# Side-chain changes in a nanobody against a Streptomyces DUF6907 protein

The target, a DUF6907 domain-containing protein from an unclassified Streptomyces (possibly one domain of it): MSAPRTATVRTTDHGDVTVTCPAWCLGAHDQDGYRADIAHDGPEHPFTYRGETVGSVLITQAPYAETTTRLAHGHVDLVIGGTSLDPAGLDELAAALVDYAVAVRRAARELAVILAGGGQ

The starting nanobody: EVQLVESGGGLVQAGGSLRLFCAASGFSISRYDMAWLRQAPGKRREWVALISRRGYIYYADSVKDRFTISRDNAKNTVSLQMNSLKPEDTAIYFCARGGYLDIDLWGQGTQVTVSS

The site spans target strands carrying Glu52 to Thr60 and His75 to Leu78, with acidic residues nearby at Asp30, Asp37, Asp41 and Glu44. Numbering is sequential along each chain, not by an antibody scheme. All structures and outcomes here come from prediction, with no binding measured.

Every change is in the nanobody. Each mutant is compared with the parent sequence, the best design so far.

## Tyr32His + Arg53Glu + Tyr56Leu

Tyr32 hydrogen-bonds to target Asp37, Arg53 pairs with target Asp41, and Tyr56 lies along target Thr53 to Ser56, bonding to Glu44. What follows from replacing all three?

The mutant is a poorer predicted binder, with no reliable placement. Glutamate plausibly repels target Asp41, though the other changes may contribute.

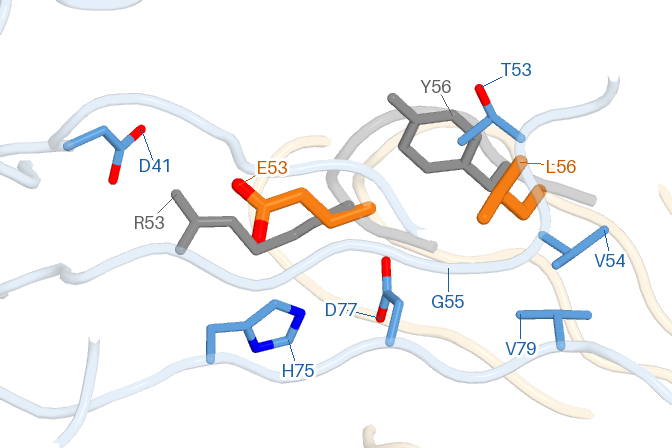
Tyr56Leu and Arg53Glu near target Asp41, Thr53 and His75, with old side chains gray, new ones orange and target residues blue. In every panel, a dashed line is a polar contact in that particular model; a bond that most other predictions lack is treated as absent in the text.

## Gly26Gln + Tyr56Lys + Leu101Ile

Gly26 grazes target Tyr34, and Leu101 rests against target Leu78. How do these changes fare with lysine replacing the ring beside target Glu44?

The modelled interface deteriorates sharply, and its geometry becomes uncertain. Lysine complements the acid's charge but may cover the strand poorly.

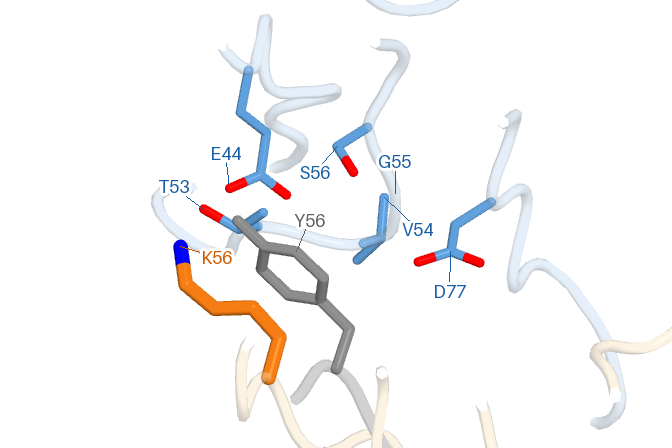
Tyr56Lys near target Glu44 and Thr53 to Ser56.

## Ser52Lys + Tyr59Phe

Ser52 and Tyr59 only brush target Asp77 and Gly81, respectively. What happens when one gains a charge and the other loses its hydroxyl?

The pair is predicted to destabilize the complex. No dependable pose emerges, and such faint original contacts do not explain why.

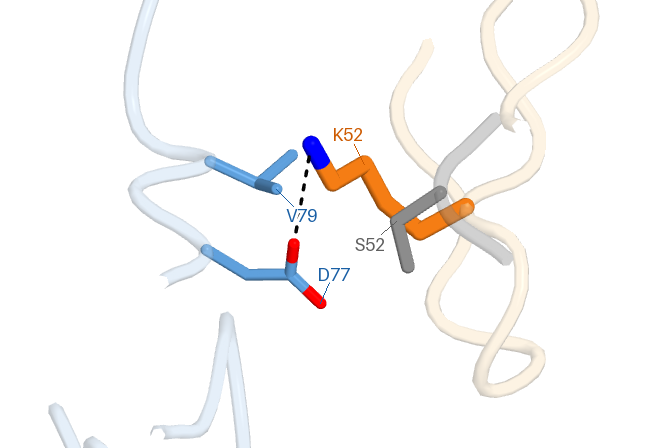
Ser52Lys near target Asp77 and Val79.

## Arg31Trp + Tyr56Ser

Arg31 forms a salt bridge with target Asp37 and hydrogen bonds to Ala36 and Thr68. What if it becomes aromatic while strand-covering Tyr56 shrinks?

The modelled interaction gets much weaker, leaving no trustworthy arrangement. Losing the charge pair, the ring or both could be responsible.

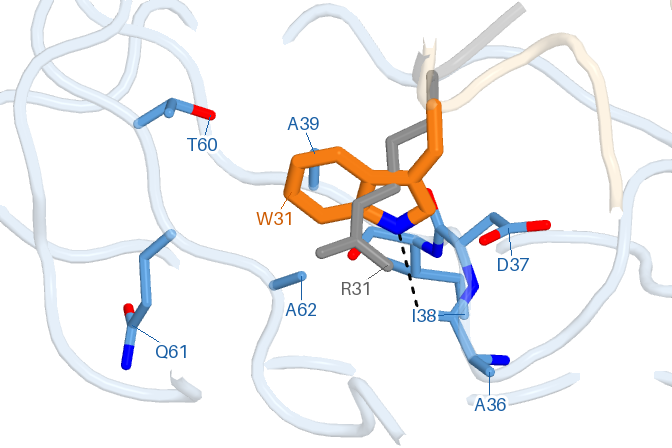
Arg31Trp near target Ala36, Asp37 and Thr60.

## Gly26Thr + Arg54Tyr + Leu101Tyr

Arg54 bridges target Asp41 and Glu44, while Gly26 skims target Tyr34 and Leu101 meets target Leu78. How do three hydroxyl-bearing replacements compare?

The modelled interface improves, and this becomes the parent sequence. Tyr54 hydrogen-bonds to target Asp41 and lies against Leu58 and His75, which may suit this partly nonpolar patch. Thr26 bonds through its backbone to target Tyr34, while Tyr101 makes only light contact. Arg31 also gains a salt bridge to target Asp41, so credit cannot go to one change.

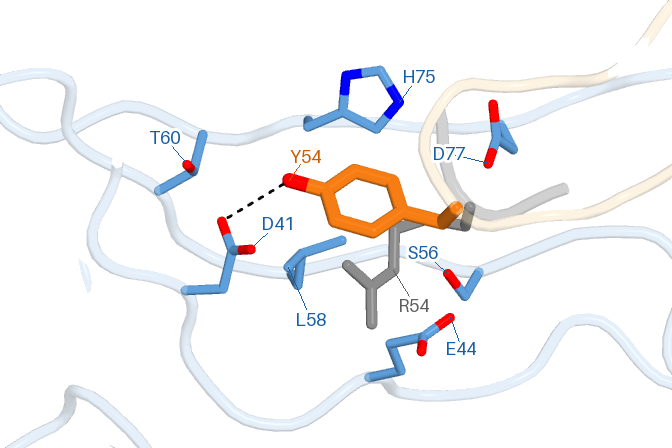
Arg54Tyr near target Asp41, Glu44, Leu58 and His75.

## Thr26Gly + Tyr56Arg

Thr26 has its backbone bond to target Tyr34, and Tyr56 still covers the target strand beside Glu44. What do glycine and arginine do here?

They are expected to reduce affinity. Arg56 forms a salt bridge with target Glu44 but keeps only Thr53 of the strand, and the bond to Tyr34 disappears. The charge pair apparently cannot repay these losses.

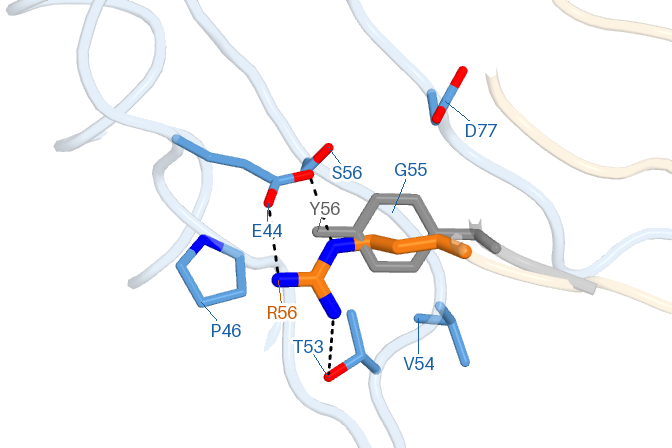
Tyr56Arg near target Glu44 and Thr53 to Ser56.

## Ser28Thr + Ser52Thr

Ser28 hydrogen-bonds to target Tyr34 and Asp37, and Ser52 sits lightly by target Asp77. What does an extra methyl on each do?

The pair is predicted to stabilize the complex and is carried forward. Thr28 keeps its bonds and adds contact with target Gly33, while Thr52 bonds to and nestles against target Asp77. Threonine probably fills more space without sacrificing the hydroxyl.

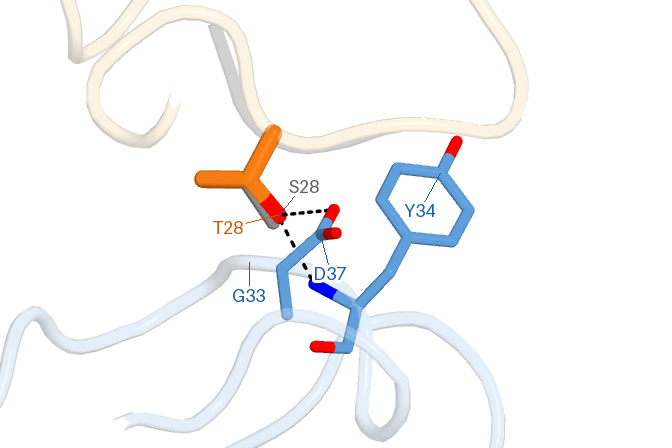
Ser28Thr near target Gly33, Tyr34 and Asp37.

## Asp33Ser + Tyr54Leu

Asp33 lies near the like charge of target Asp77, and Tyr54 hydrogen-bonds to target Asp41. What is the net effect of replacing both?

Predicted binding is about unchanged, so the parent sequence stays. Ser33 finds no steady partner, and Leu54 keeps target Leu58 and His75 but loses Asp41. Relief of repulsion may offset that loss.

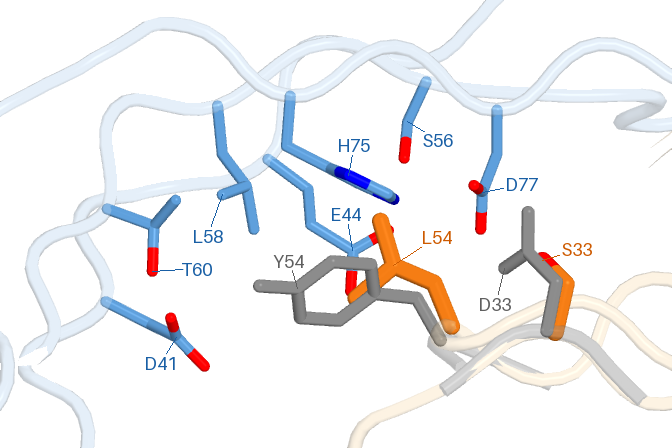
Tyr54Leu and Asp33Ser near target Asp41, Leu58, His75 and Asp77.

## Tyr32Ser + Tyr56Phe

Tyr32 bonds to and leans on target Asp37, and Tyr56 gives a hydrogen bond to target Glu44. How do serine and phenylalanine serve?

The modelled interaction gets weaker. Ser32 seems too short to reach the target, while Phe56 preserves strand contact but loses the bond to Glu44. Either could matter.

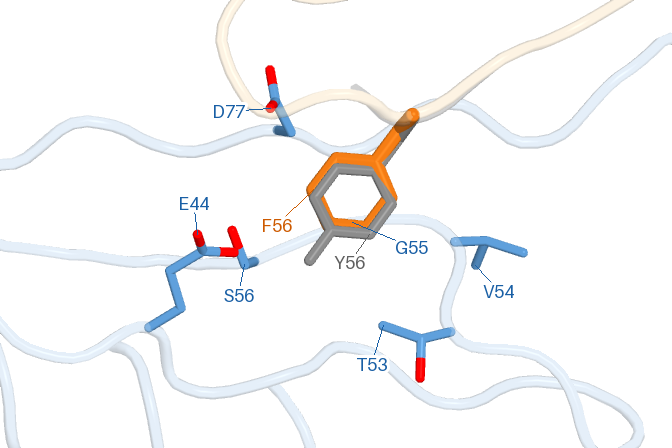
Tyr56Phe near target Glu44 and Thr53 to Ser56.

## Arg31Lys + Arg53Phe

Arg31 pairs with target Asp41, and Arg53 hydrogen-bonds to target His75. What happens when both arginines are exchanged?

The result is a far poorer predicted binder that cannot be placed with confidence. Lysine retains the charge, but neither replacement has arginine's broad hydrogen-bonding group, a possible cause.

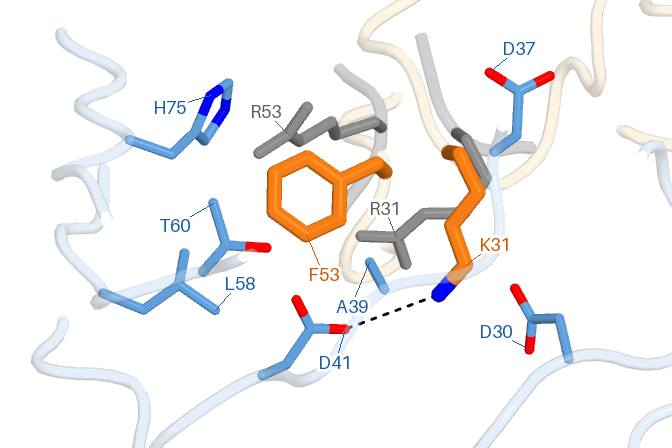
Arg31Lys and Arg53Phe near target Asp37, Asp41 and His75.

## Phe27Gly + Tyr56Met

Phe27 lies at the fringe of target Tyr34 and Asp37, while Tyr56 spreads across the target strand. What comes of removing both rings?

This is predicted to destabilize the complex severely, with no settled pose. Phe27 commonly supports a nanobody's CDR1 loop, so the damage may be partly internal.

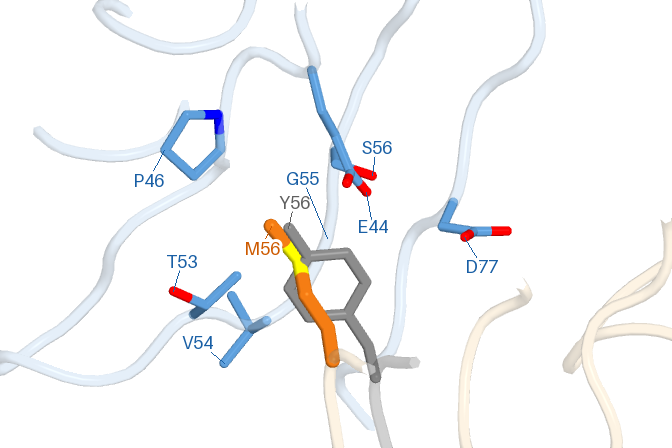
Tyr56Met near target Glu44, Pro46 and Thr53 to Ser56.

## Phe27Leu + Tyr32Asp + Arg53Leu

Phe27 and Tyr32 border target Asp37, and Arg53 holds target His75. How do two leucines and an acid compare?

The modelled interface deteriorates greatly, and the placement is unreliable. Asp32 would bring negative charge toward target Asp37, and Leu53 cannot hydrogen-bond through its side chain.

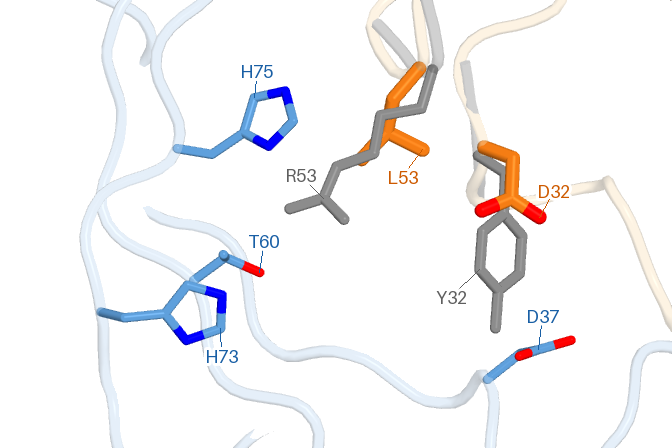
Arg53Leu and Tyr32Asp near target Asp37, Thr60 and His75.

## Thr52His + Tyr56Thr

Thr52 bonds to target Asp77, and Tyr56 spans target Thr53 to Ser56. What if the ring effectively moves from one position to the other?

Affinity is expected to fall. His52 keeps the bond and reaches target Val79, but Thr56 touches only target Val54, which Tyr58 now releases. Reduced strand coverage is the likelier cause.

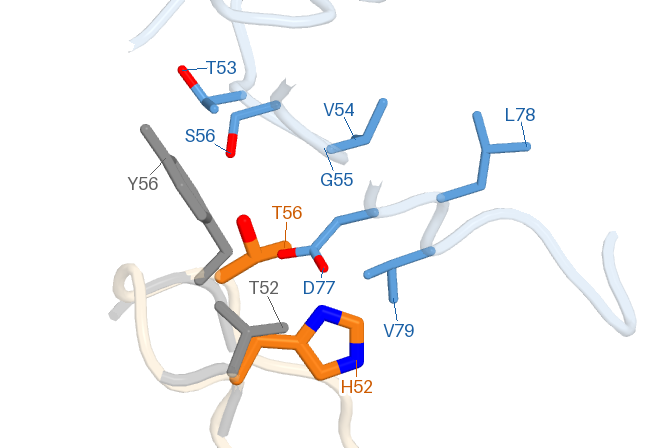
Tyr56Thr and Thr52His near target Val54, Asp77 and Val79.

## Leu50Phe + Tyr101Trp

Leu50 contacts target Val79, and Tyr101 grazes target Leu78. What does more aromatic bulk do?

The modelled interaction stays about as strong, and neither change is kept. Phe50 still meets target Val79, and Trp101 finds no lasting contact, so the added bulk seems largely unused.

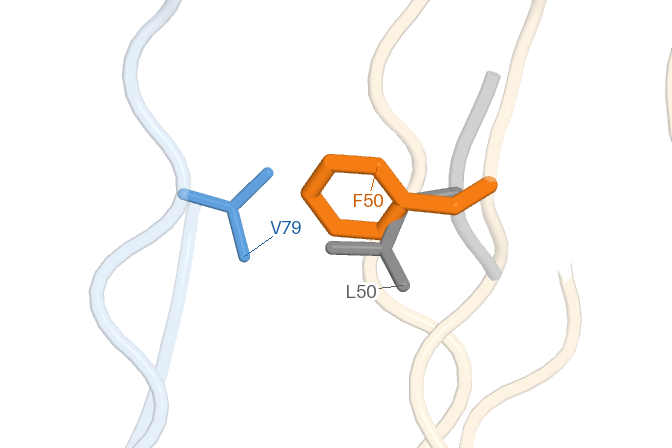
Leu50Phe beside target Val79.

## Asp33Ser + Tyr58Gly

Asp33 still faces target Asp77, while Tyr58 bonds to the backbone of target Val54 and touches Val79. What follows when both shrink?

The mutant is a better predicted binder and becomes the parent sequence. The nanobody shifts: Ser33 now hydrogen-bonds to target Asp77, Thr52 lets go of it, and framework Trp47 settles against target Val54 and Val79. Gly58 itself makes little contact. Removing the ring may allow this new seating while serine relieves repulsion, though neither change is tested alone.

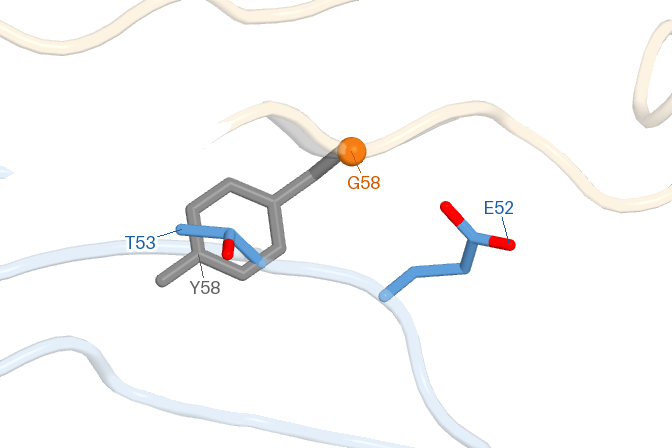
Tyr58Gly near target Glu52 and Thr53, with the old binder laid onto the new pose.

## Tyr32Glu + Tyr100Gly

Tyr32 engages target Asp37, while Tyr100 pairs backbone to backbone with target Leu78 and covers Val79. How do glutamate and glycine fare?

They are expected to reduce affinity greatly. Neither holds a steady contact, and the pose moves, undoing the Ser33 and Trp47 interactions. Charge repulsion and a looser CDR3 are plausible causes.

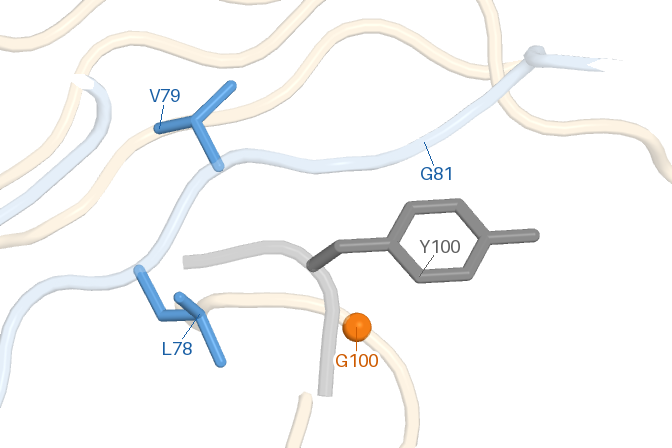
Tyr100Gly near target Leu78, Val79 and Gly81.

## Phe27Leu + Tyr54Trp

Phe27 remains marginal to the interface, while Tyr54 sits among target Asp41, Glu44 and Leu58. What does shrinking one and enlarging the other do?

The modelled interaction gets far weaker, with no credible pose. Tryptophan may crowd the site, but Phe27Leu also appears in an earlier destabilized mutant.

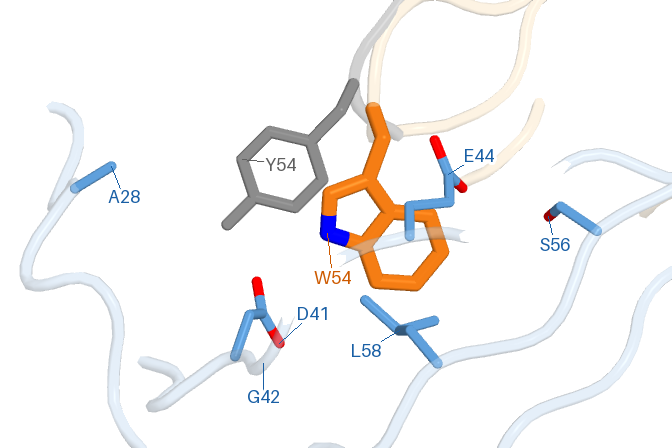
Tyr54Trp near target Asp41, Glu44 and Leu58, with the mutant laid onto the earlier design's pose.

## Thr26Gly + Tyr54Lys + Gly58Tyr

Thr26 bonds to target Tyr34, Tyr54 bonds to target Asp41, and Gly58 lies by target Glu52 and Thr53. What do two reversions and a lysine bring?

The modelled interface deteriorates. Gly26 keeps the backbone bond and Lys54 pairs with target Asp41, but the pose shifts. Tyr58 meets target Val79 as Trp47 loses it and Val54, suggesting that the restored ring obstructs the newer seating.

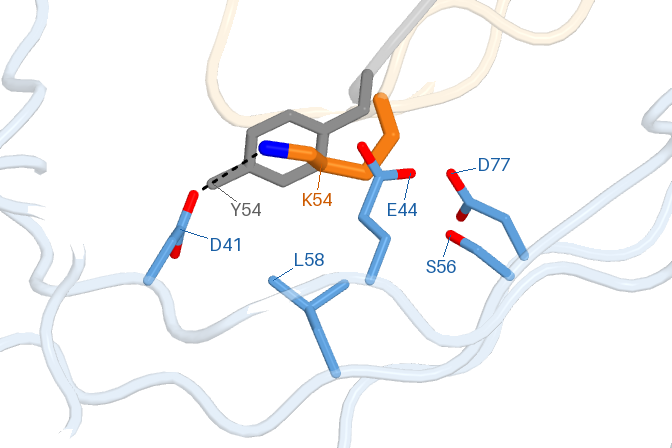
Tyr54Lys near target Asp41, Glu44 and Leu58, with the old binder laid onto the new pose.

## Tyr56Phe + Tyr59Phe

Tyr56 now rests against target Glu44, Pro46 and Thr53, and Tyr59 bonds through its backbone to target Glu52. What do their hydroxyls contribute?

Predicted affinity is essentially level, and the parent sequence stays. Both phenylalanines keep these contacts, so the hydroxyls appear dispensable in this pose.

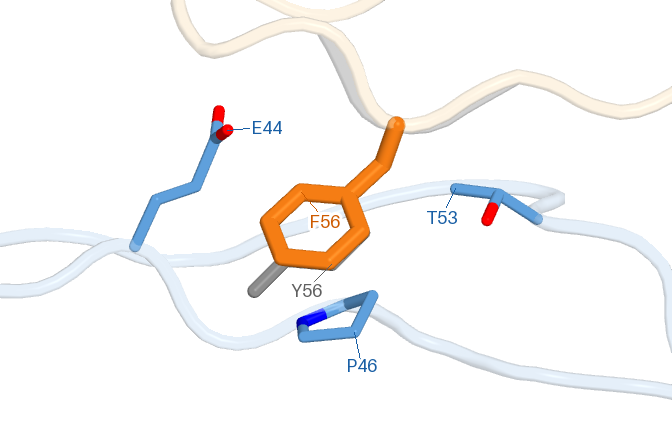
Tyr56Phe near target Glu44, Pro46 and Thr53.

## What this target wants

The best design carries Gly26Thr + Ser28Thr + Asp33Ser + Ser52Thr + Arg54Tyr + Tyr58Gly + Leu101Tyr. It is a far better predicted binder than the starting nanobody, with a confidently modelled interface.

Its sequence: EVQLVESGGGLVQAGGSLRLFCAASTFTISRYSMAWLRQAPGKRREWVALITRYGYIGYADSVKDRFTISRDNAKNTVSLQMNSLKPEDTAIYFCARGGYYDIDLWGQGTQVTVSS

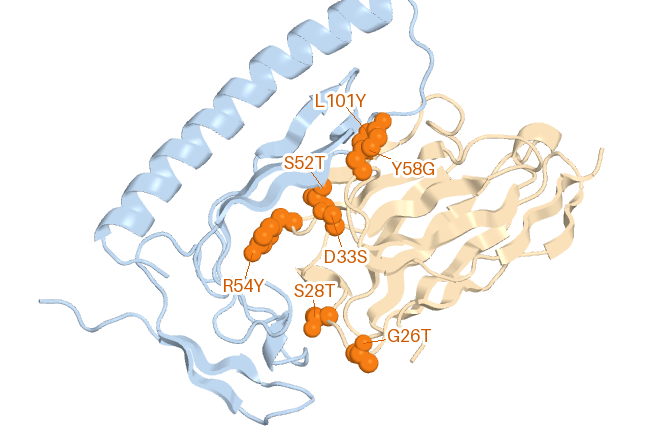
The final complex, with the target pale blue, the binder pale orange and side chains that differ from the start as orange spheres.

The predictions favor hydrogen-bond donors facing the target's acids: binder Thr28 and Tyr32 at Asp37, Ser33 at Asp77, Thr52 at Glu44 and Tyr54 at Asp41. They also favor keeping binder Arg31 and Arg53, which both pair with target Asp41.

Along the strands, they favor a ring at binder position 56 and glycine at 58, with Trp47 and Leu50 covering target Val54 and Val79. Binder Ile57 and Tyr100 add backbone pairing with target Thr53 and Leu78.

The predictions argue against acids at binder positions 32 and 53, replacing Phe27, and trading the ring at 54 or 56 for a positive charge. Because every mutant combines changes, these preferences remain inferences.